Designing a minibinder against Effusibacillus shikimate kinase

The surface covered by the binder was a stretch of helices and loops on shikimate kinase from Effusibacillus, mixing hydrophobic patches with charged side chains. The binder was a small helical protein of 65 residues.

Target sequence: MNIYLIGFMGTGKSTLGRVLSQRIGWPWIDTDQEIVKRQNRTIPEIFASEGEAYFRDRETELLKELALRKRILVTTGGGMVLRSENRELMRKSGIVISLTADRNVIRDRVARQGNRPLLAGDELEQRIDRLLKERAELYNEADIQIDTTSGDIDAAVRELLANPAFPLR

Starting binder: MEKPTPEQVRELKEKIKNMPDEEAYKAIKKFFAKYISDDEMLLIVASMFLAKFFKGKKPNLEYFS

Backbone model:
Amino acid sequence: MNIYLIGFMGTGKSTLGRVLSQRIGWPWIDTDQEIVKRQNRTIPEIFASEGEAYFRDRETELLKELALRKRILVTTGGGMVLRSENRELMRKSGIVISLTADRNVIRDRVARQGNRPLLAGDELEQRIDRLLKERAELYNEADIQIDTTSGDIDAAVRELLANPAFPLR
Amino acid sequence: MEKPTPEQVRELKEKIKNMPDEEAYKAIKKFFAKYISDDEMLLIVASMFLAKFFKGKKPNLEYFS
Repeated sequence: MNIYLIGFMGTGKSTLGRVLSQRIGWPWIDTDQEIVKRQNRTIPEIFASEGEAYFRDRETELLKELALRKRILVTTGGGMVLRSENRELMRKSGIVISLTADRNVIRDRVARQGNRPLLAGDELEQRIDRLLKERAELYNEADIQIDTTSGDIDAAVRELLANPAFPLR
Repeated sequence: MEKPTPEQVRELKEKIKNMPDEEAYKAIKKFFAKYISDDEMLLIVASMFLAKFFKGKKPNLEYFS
């Protein structure tokens, strides 16, 4: 079996994935980073040259490959959950863990890297609200849900390791 | 249209070349909105496009997870 981390941008999937990988000793793979590596192109370059459907196909293609492996920890891009095929692949091959955080924390984390007004304001907040609403049921399908609002990733990992549904004893 | 042409991308780069960051971001987002239906990915692509090509910063995919 594998472990899959899902969740909206800004919930800390990469940080939690890295810390959890170190704790359990499983190889860690981030699907967006792996696609970028295999394509030898950045995500904007892929979208500009190939388009959205191409990127989604690369996500599904990679997930099919990873689902045949065992004992890997996979962090996924936020859009991985949009295709039912991807959700079924993850469900059949491992445990799905959803990371959540308060909307305002997600907004602040997303904006922090530029410290730029371009990611602030009512438009950004409304888009985040809409996306979270649209994806709520998809994220609720996860086997385990972990709230990262506090920003204390070590505490989140300890909570996860103590969860009865978590597969490592 | 499922994807922009190389000419359209070049025209976008020329258009935003001397724009302030806020204006450039809005223009980039408007451009890619024609081709990207997932609003989360649109925000990611627009932010990374602005950061990579006009501010000397390398995109950091960890922002998006």

All structures and binding outcomes here were computed, with no affinity measurements behind them. Each variant was compared with the parent sequence, meaning the best design up to that point.

We begin with V45I, in the binder's third helix, where valine rested against the target's P44 and F47. Computed against the parent sequence, the change was negative for binding and was dropped. No reliable pose emerged, so we can only infer that there was little room for an extra carbon.

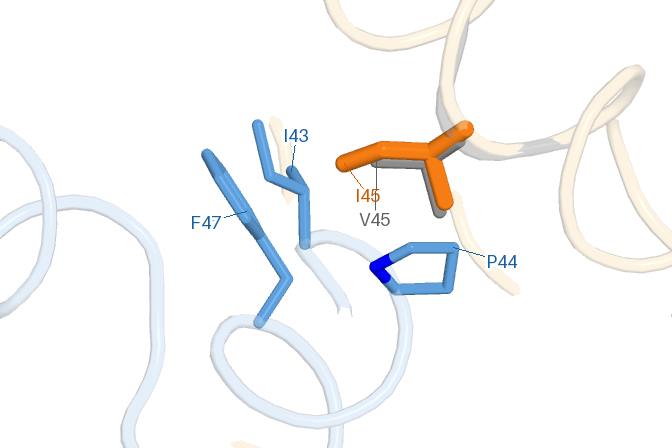
V45I near target I43, P44 and F47, with the old side chain gray, the new one orange and target residues blue. Here and below, any dashes link polar atoms that lie close in one sampled model; the description keeps to bonds found in a majority of the models.

In the same helix, K52M replaced a lysine that formed a salt bridge with target E45. The modeled complex suggested tighter binding, and the change was kept. Methionine lay against target T42, P44 and E45, while binder Y63 picked up target G114. An exposed salt bridge competes with water, so broader packing was probably worth more.

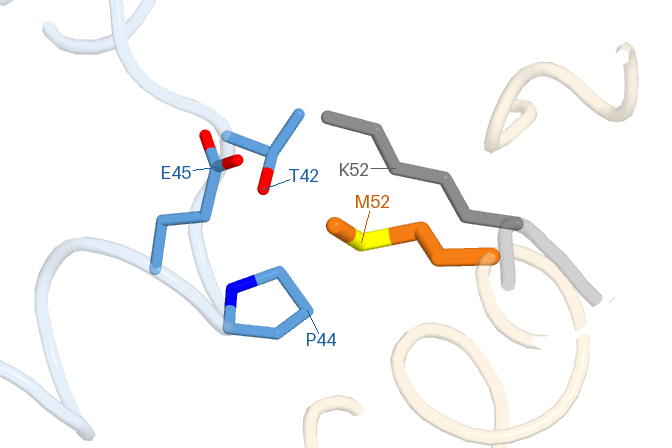
K52M with target T42, P44 and E45.

Next came L43M, also in the third helix, where leucine touched target M9. This variant ranked higher for predicted binding and became the parent sequence. Methionine kept the same partner, and binder S65 lost a backbone hydrogen bond to target G12. The contacts did not explain the gain, though a flexible hydrophobic chain may have fitted better.

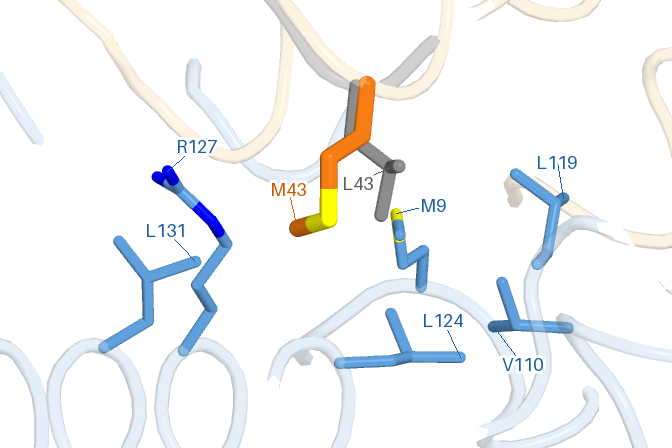
L43M among target M9, V110, L119, L124, R127 and L131.

P59A changed a loop proline that only grazed target Q113. The computed result was essentially flat for binding, and proline stayed. Alanine made no lasting contact, suggesting that this side chain contributed little.

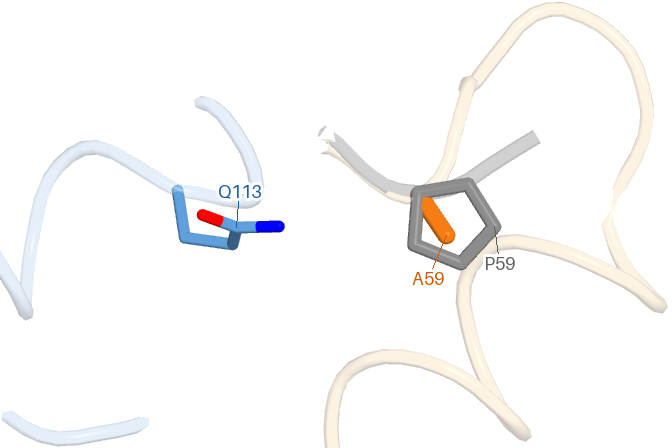
P59A beside target Q113.

M43Q returned to the methionine lying against target M9. The model suggested much looser binding, so methionine remained. Glutamine only brushed target M9 and V110. Binder E39's predecessor, D39, added packing with target R127, but binder Y25 and L50 lost target L119 and L118, respectively. Glutamine resembles methionine in length, so the likely cost was a polar amide in hydrophobic surroundings.

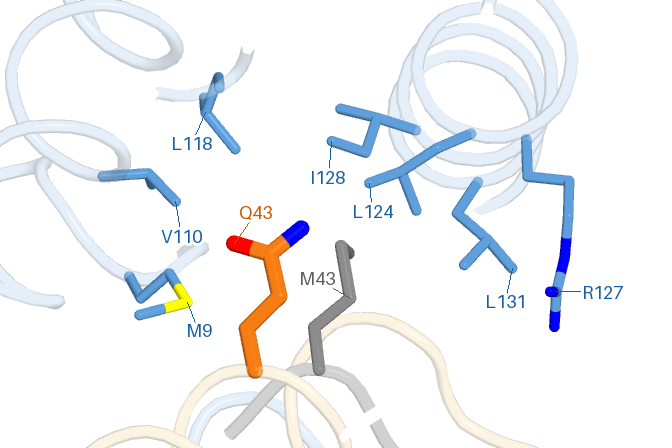
M43Q among target M9, V110, L118, L124, R127, I128 and L131.

Near the binder's N-terminus, K3H replaced a lysine that hydrogen-bonded to the backbone of target S49 and touched E50. The variant ranked above the parent sequence for predicted binding and was carried forward. Histidine preserved the hydrogen bond and lay across target A48, S49 and E50, its ring perhaps covering this edge better.

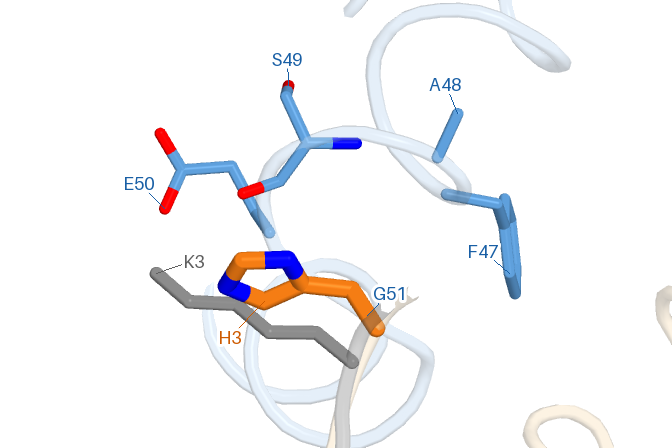
K3H with target F47, A48, S49, E50 and G51.

The next variant combined D39E, A51S and K58P. In the third helix, D39 formed a salt bridge with target R127 and touched L131; neither A51 nor the loop residue K58 had a steady partner. The computation was positive for binding, and all three were kept. Glutamate retained the aspartate's contacts, serine stayed unengaged, and proline met target T42. Proline may also have stiffened the loop, but no change could be credited alone.

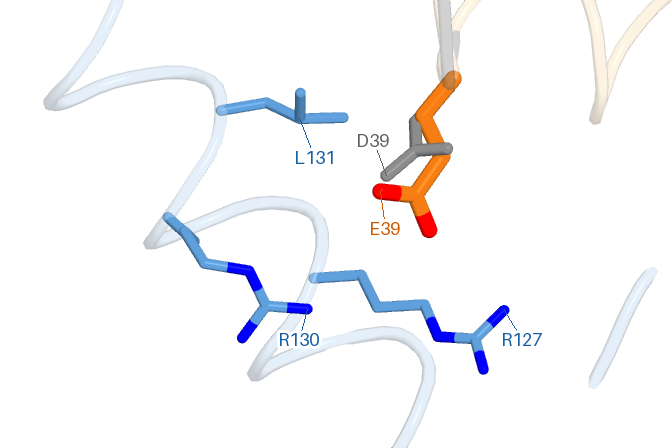
D39E with target R127, R130 and L131.

P4Y altered the N-terminal loop, where proline sat against target A48. The modeled complex pointed to far weaker binding, and the change was discarded. Tyrosine touched A48 and made a backbone hydrogen bond to it, but binder H3 lost that residue and binder E40 lost target G78. Proline's compact, rigid ring may have been positioning its neighbors.

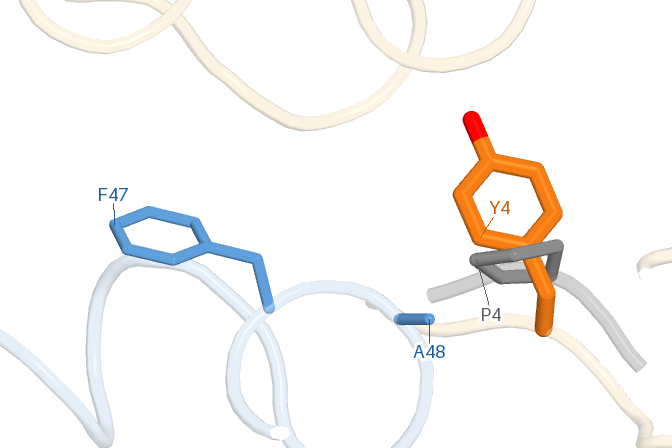
P4Y beside target F47 and A48.

V45S and S47Q came together in the third helix, where valine touched target P44 and F47 and serine touched target L118. The pair ranked far below the parent sequence for predicted binding and was dropped. The model found no dependable pose. Lost hydrophobic packing at 45 or crowding at 47 could have been responsible.

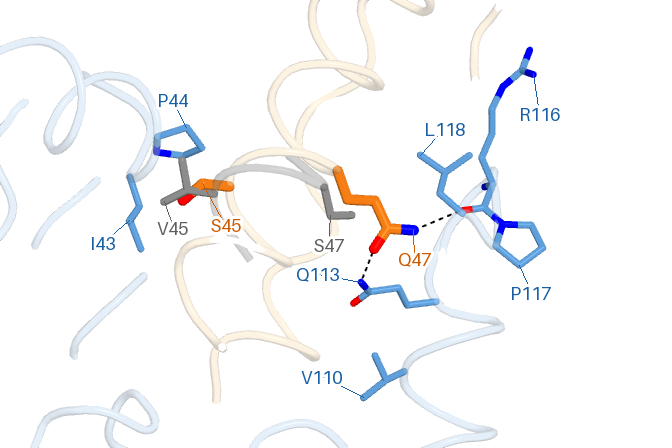
V45S and S47Q with target I43, P44, V110, Q113, R116, P117 and L118.

Another pair was P4L and L50Y. Proline contacted target A48, while the third helix's L50 skimmed target R116 and P117. The computed outcome was strongly negative for binding, and neither was kept. The new leucine still touched A48 and tyrosine reached target Q113 and L118, but binder H3 lost A48 and binder M52 lost target P44 and E45. The loss at H3 echoed P4Y, although the bulky tyrosine could also have shifted the binder.

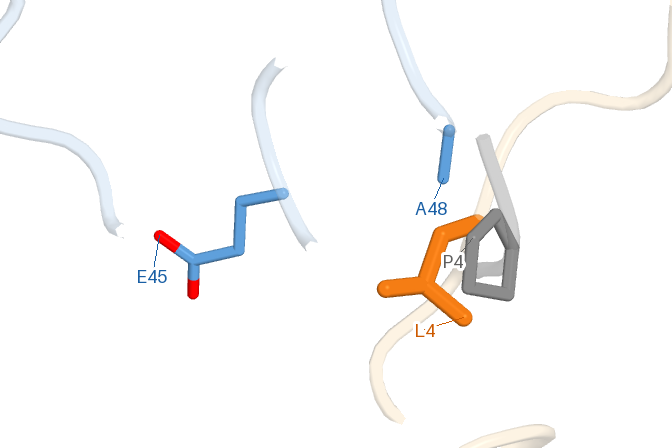
P4L with target E45 and A48, the old binder laid onto the new pose.

S65Y changed the binder's last residue, which touched target K13 and S14 and hydrogen-bonded to G10, G12 and S14. The model suggested looser binding, so serine stayed. Tyrosine made backbone hydrogen bonds with target G12 and K13, touched G77 and hydrogen-bonded to D32, but gave up G10 and S14. Binder E40 and M43 also lost target G78 and M9, respectively. The large ring probably disturbed a site better suited to a small polar residue.

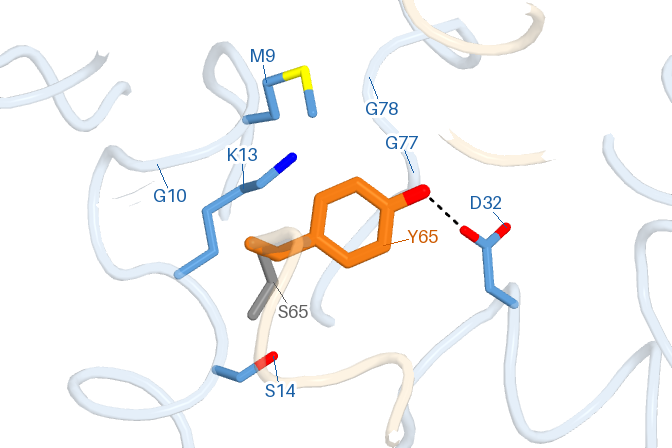
S65Y with target M9, G10, K13, S14, D32, G77 and G78.

In the second helix, F32L replaced a phenylalanine resting on target A48. The variant ranked about level with the parent sequence for predicted binding and was not adopted. Leucine had no steady partner, but binder F49 picked up A48 amid other small gains and losses, which may have balanced out.

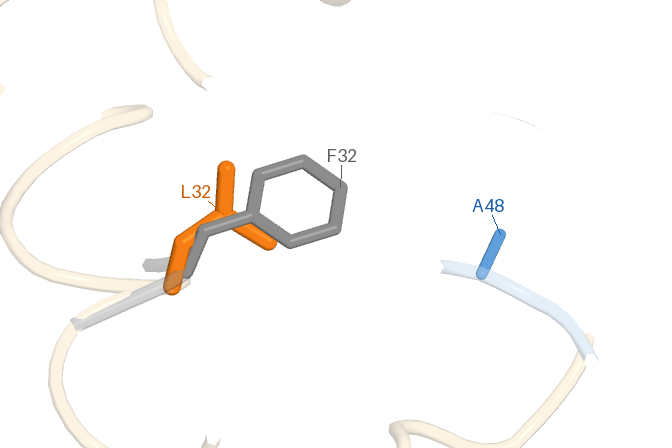
F32L beside target A48.

E2S and F53V followed. The N-terminal glutamate lightly touched target E50, G51 and E52, and the third helix's phenylalanine had no stable target contact. The computation was positive for binding, and both were retained. Serine grazed the same residues and valine remained unengaged, so contacts offered no explanation. Removing a negative charge near two target glutamates may have helped, but that change was not tested alone.

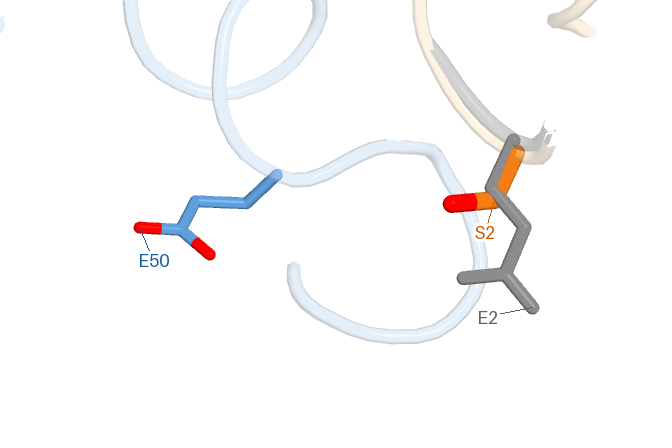
E2S beside target E50.

L50T and K55I changed third-helix residues that now touched target R116 and N115, respectively. The modeled complex suggested little change in binding, and the parent sequence stood. Threonine lost contact while isoleucine took up R116. Binder E22 and Y25 gained target A120, but binder Y25 and S47 lost target L118. This looked like a roughly even trade along the target's loop.

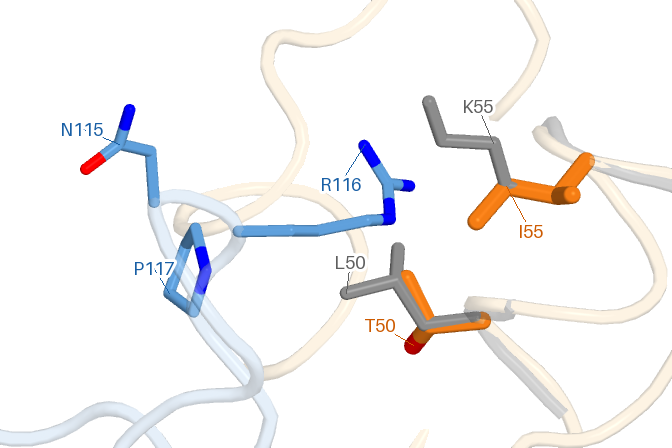
L50T and K55I with target N115, R116 and P117.

In the binder's C-terminal loop came L61K and E62K. Leucine lay against target D32, Q33 and V36, and glutamate touched target S14 and formed a salt bridge with R18. The variant ranked lower for predicted binding and was set aside. K61 kept only Q33, K62 merely brushed target Q113, and binder P58 and S65 also lost contacts. Reduced packing and the broken salt bridge were both plausible causes.

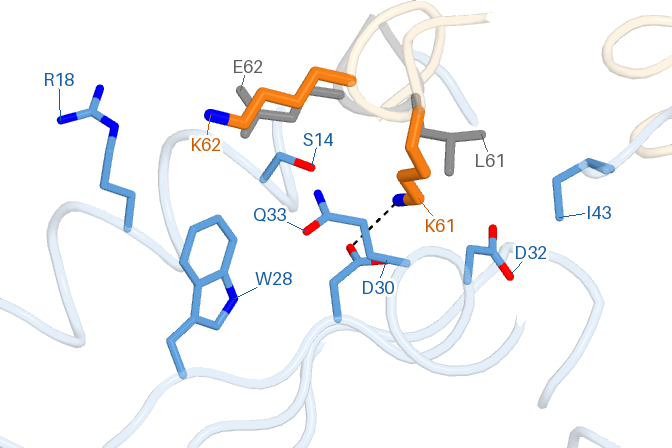
L61K and E62K with target S14, R18, W28, D30, D32, Q33 and I43.

K29A removed a second-helix lysine that sat near the like charge of target R127. Computed against the parent sequence, it was strongly negative for binding, and lysine stayed. No trustworthy pose was obtained, and relieving a repulsion did not explain such a loss. The lysine might have supported the binder's fold, or paired with target E123 as it had in the starting design.

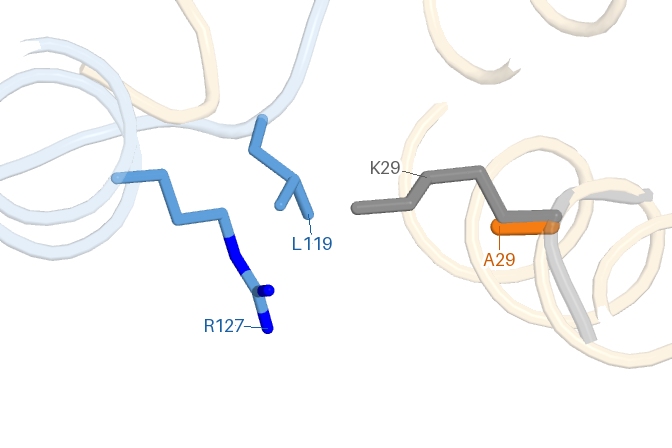
K29A with target L119 and R127, the variant laid onto the earlier design's pose.

The best design overall carried E2S, K3H, D39E, L43M, A51S, K52M, F53V and K58P. It ranked far above the start for predicted binding, with a confidently modeled interface.

Final binder: MSHPTPEQVRELKEKIKNMPDEEAYKAIKKFFAKYISDEEMLMIVASMFLSMVFKGKPPNLEYFS

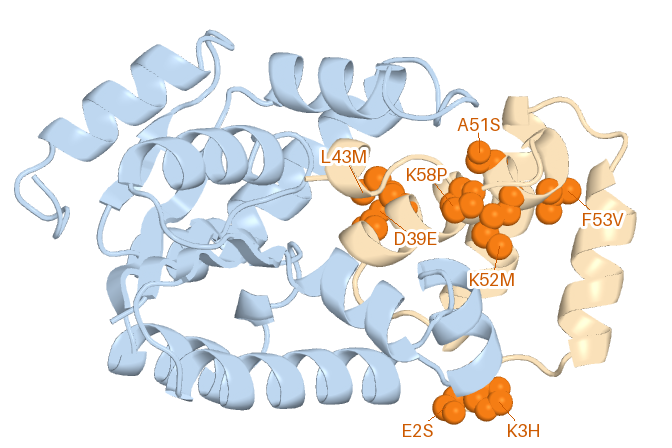
The final complex, with the target pale blue, the binder pale orange and side chains differing from the start as orange spheres.

So what did this target want? The predictions favored a hydrophobic face on the third helix: methionine at binder position 43 against target M9, valine at 45 against target P44 and F47, and methionine at 52 against target P44 and E45. Binder M41, I44, M48 and F49 completed that face, though they were never varied. Beside it, binder D38, E39 and E40 paired with target R56, R127, R130 and R135; of these acids, only position 39 was varied, and it remained acidic.

At the edges, the predictions favored binder H3 and P4 by target A48, L61 by target V36, E62 opposite target R18, and a small polar S65 by target G10, G12 and S14. Binder positions 32 and 59 tolerated the changes tried, as did 50 and 55 when changed together to threonine and isoleucine. The predictions argued against a polar amide at binder position 43, departing from valine at 45, bulky residues at 4 or 65, paired lysines at 61 and 62, and trimming K29 to alanine, however unfavorable its charge appeared.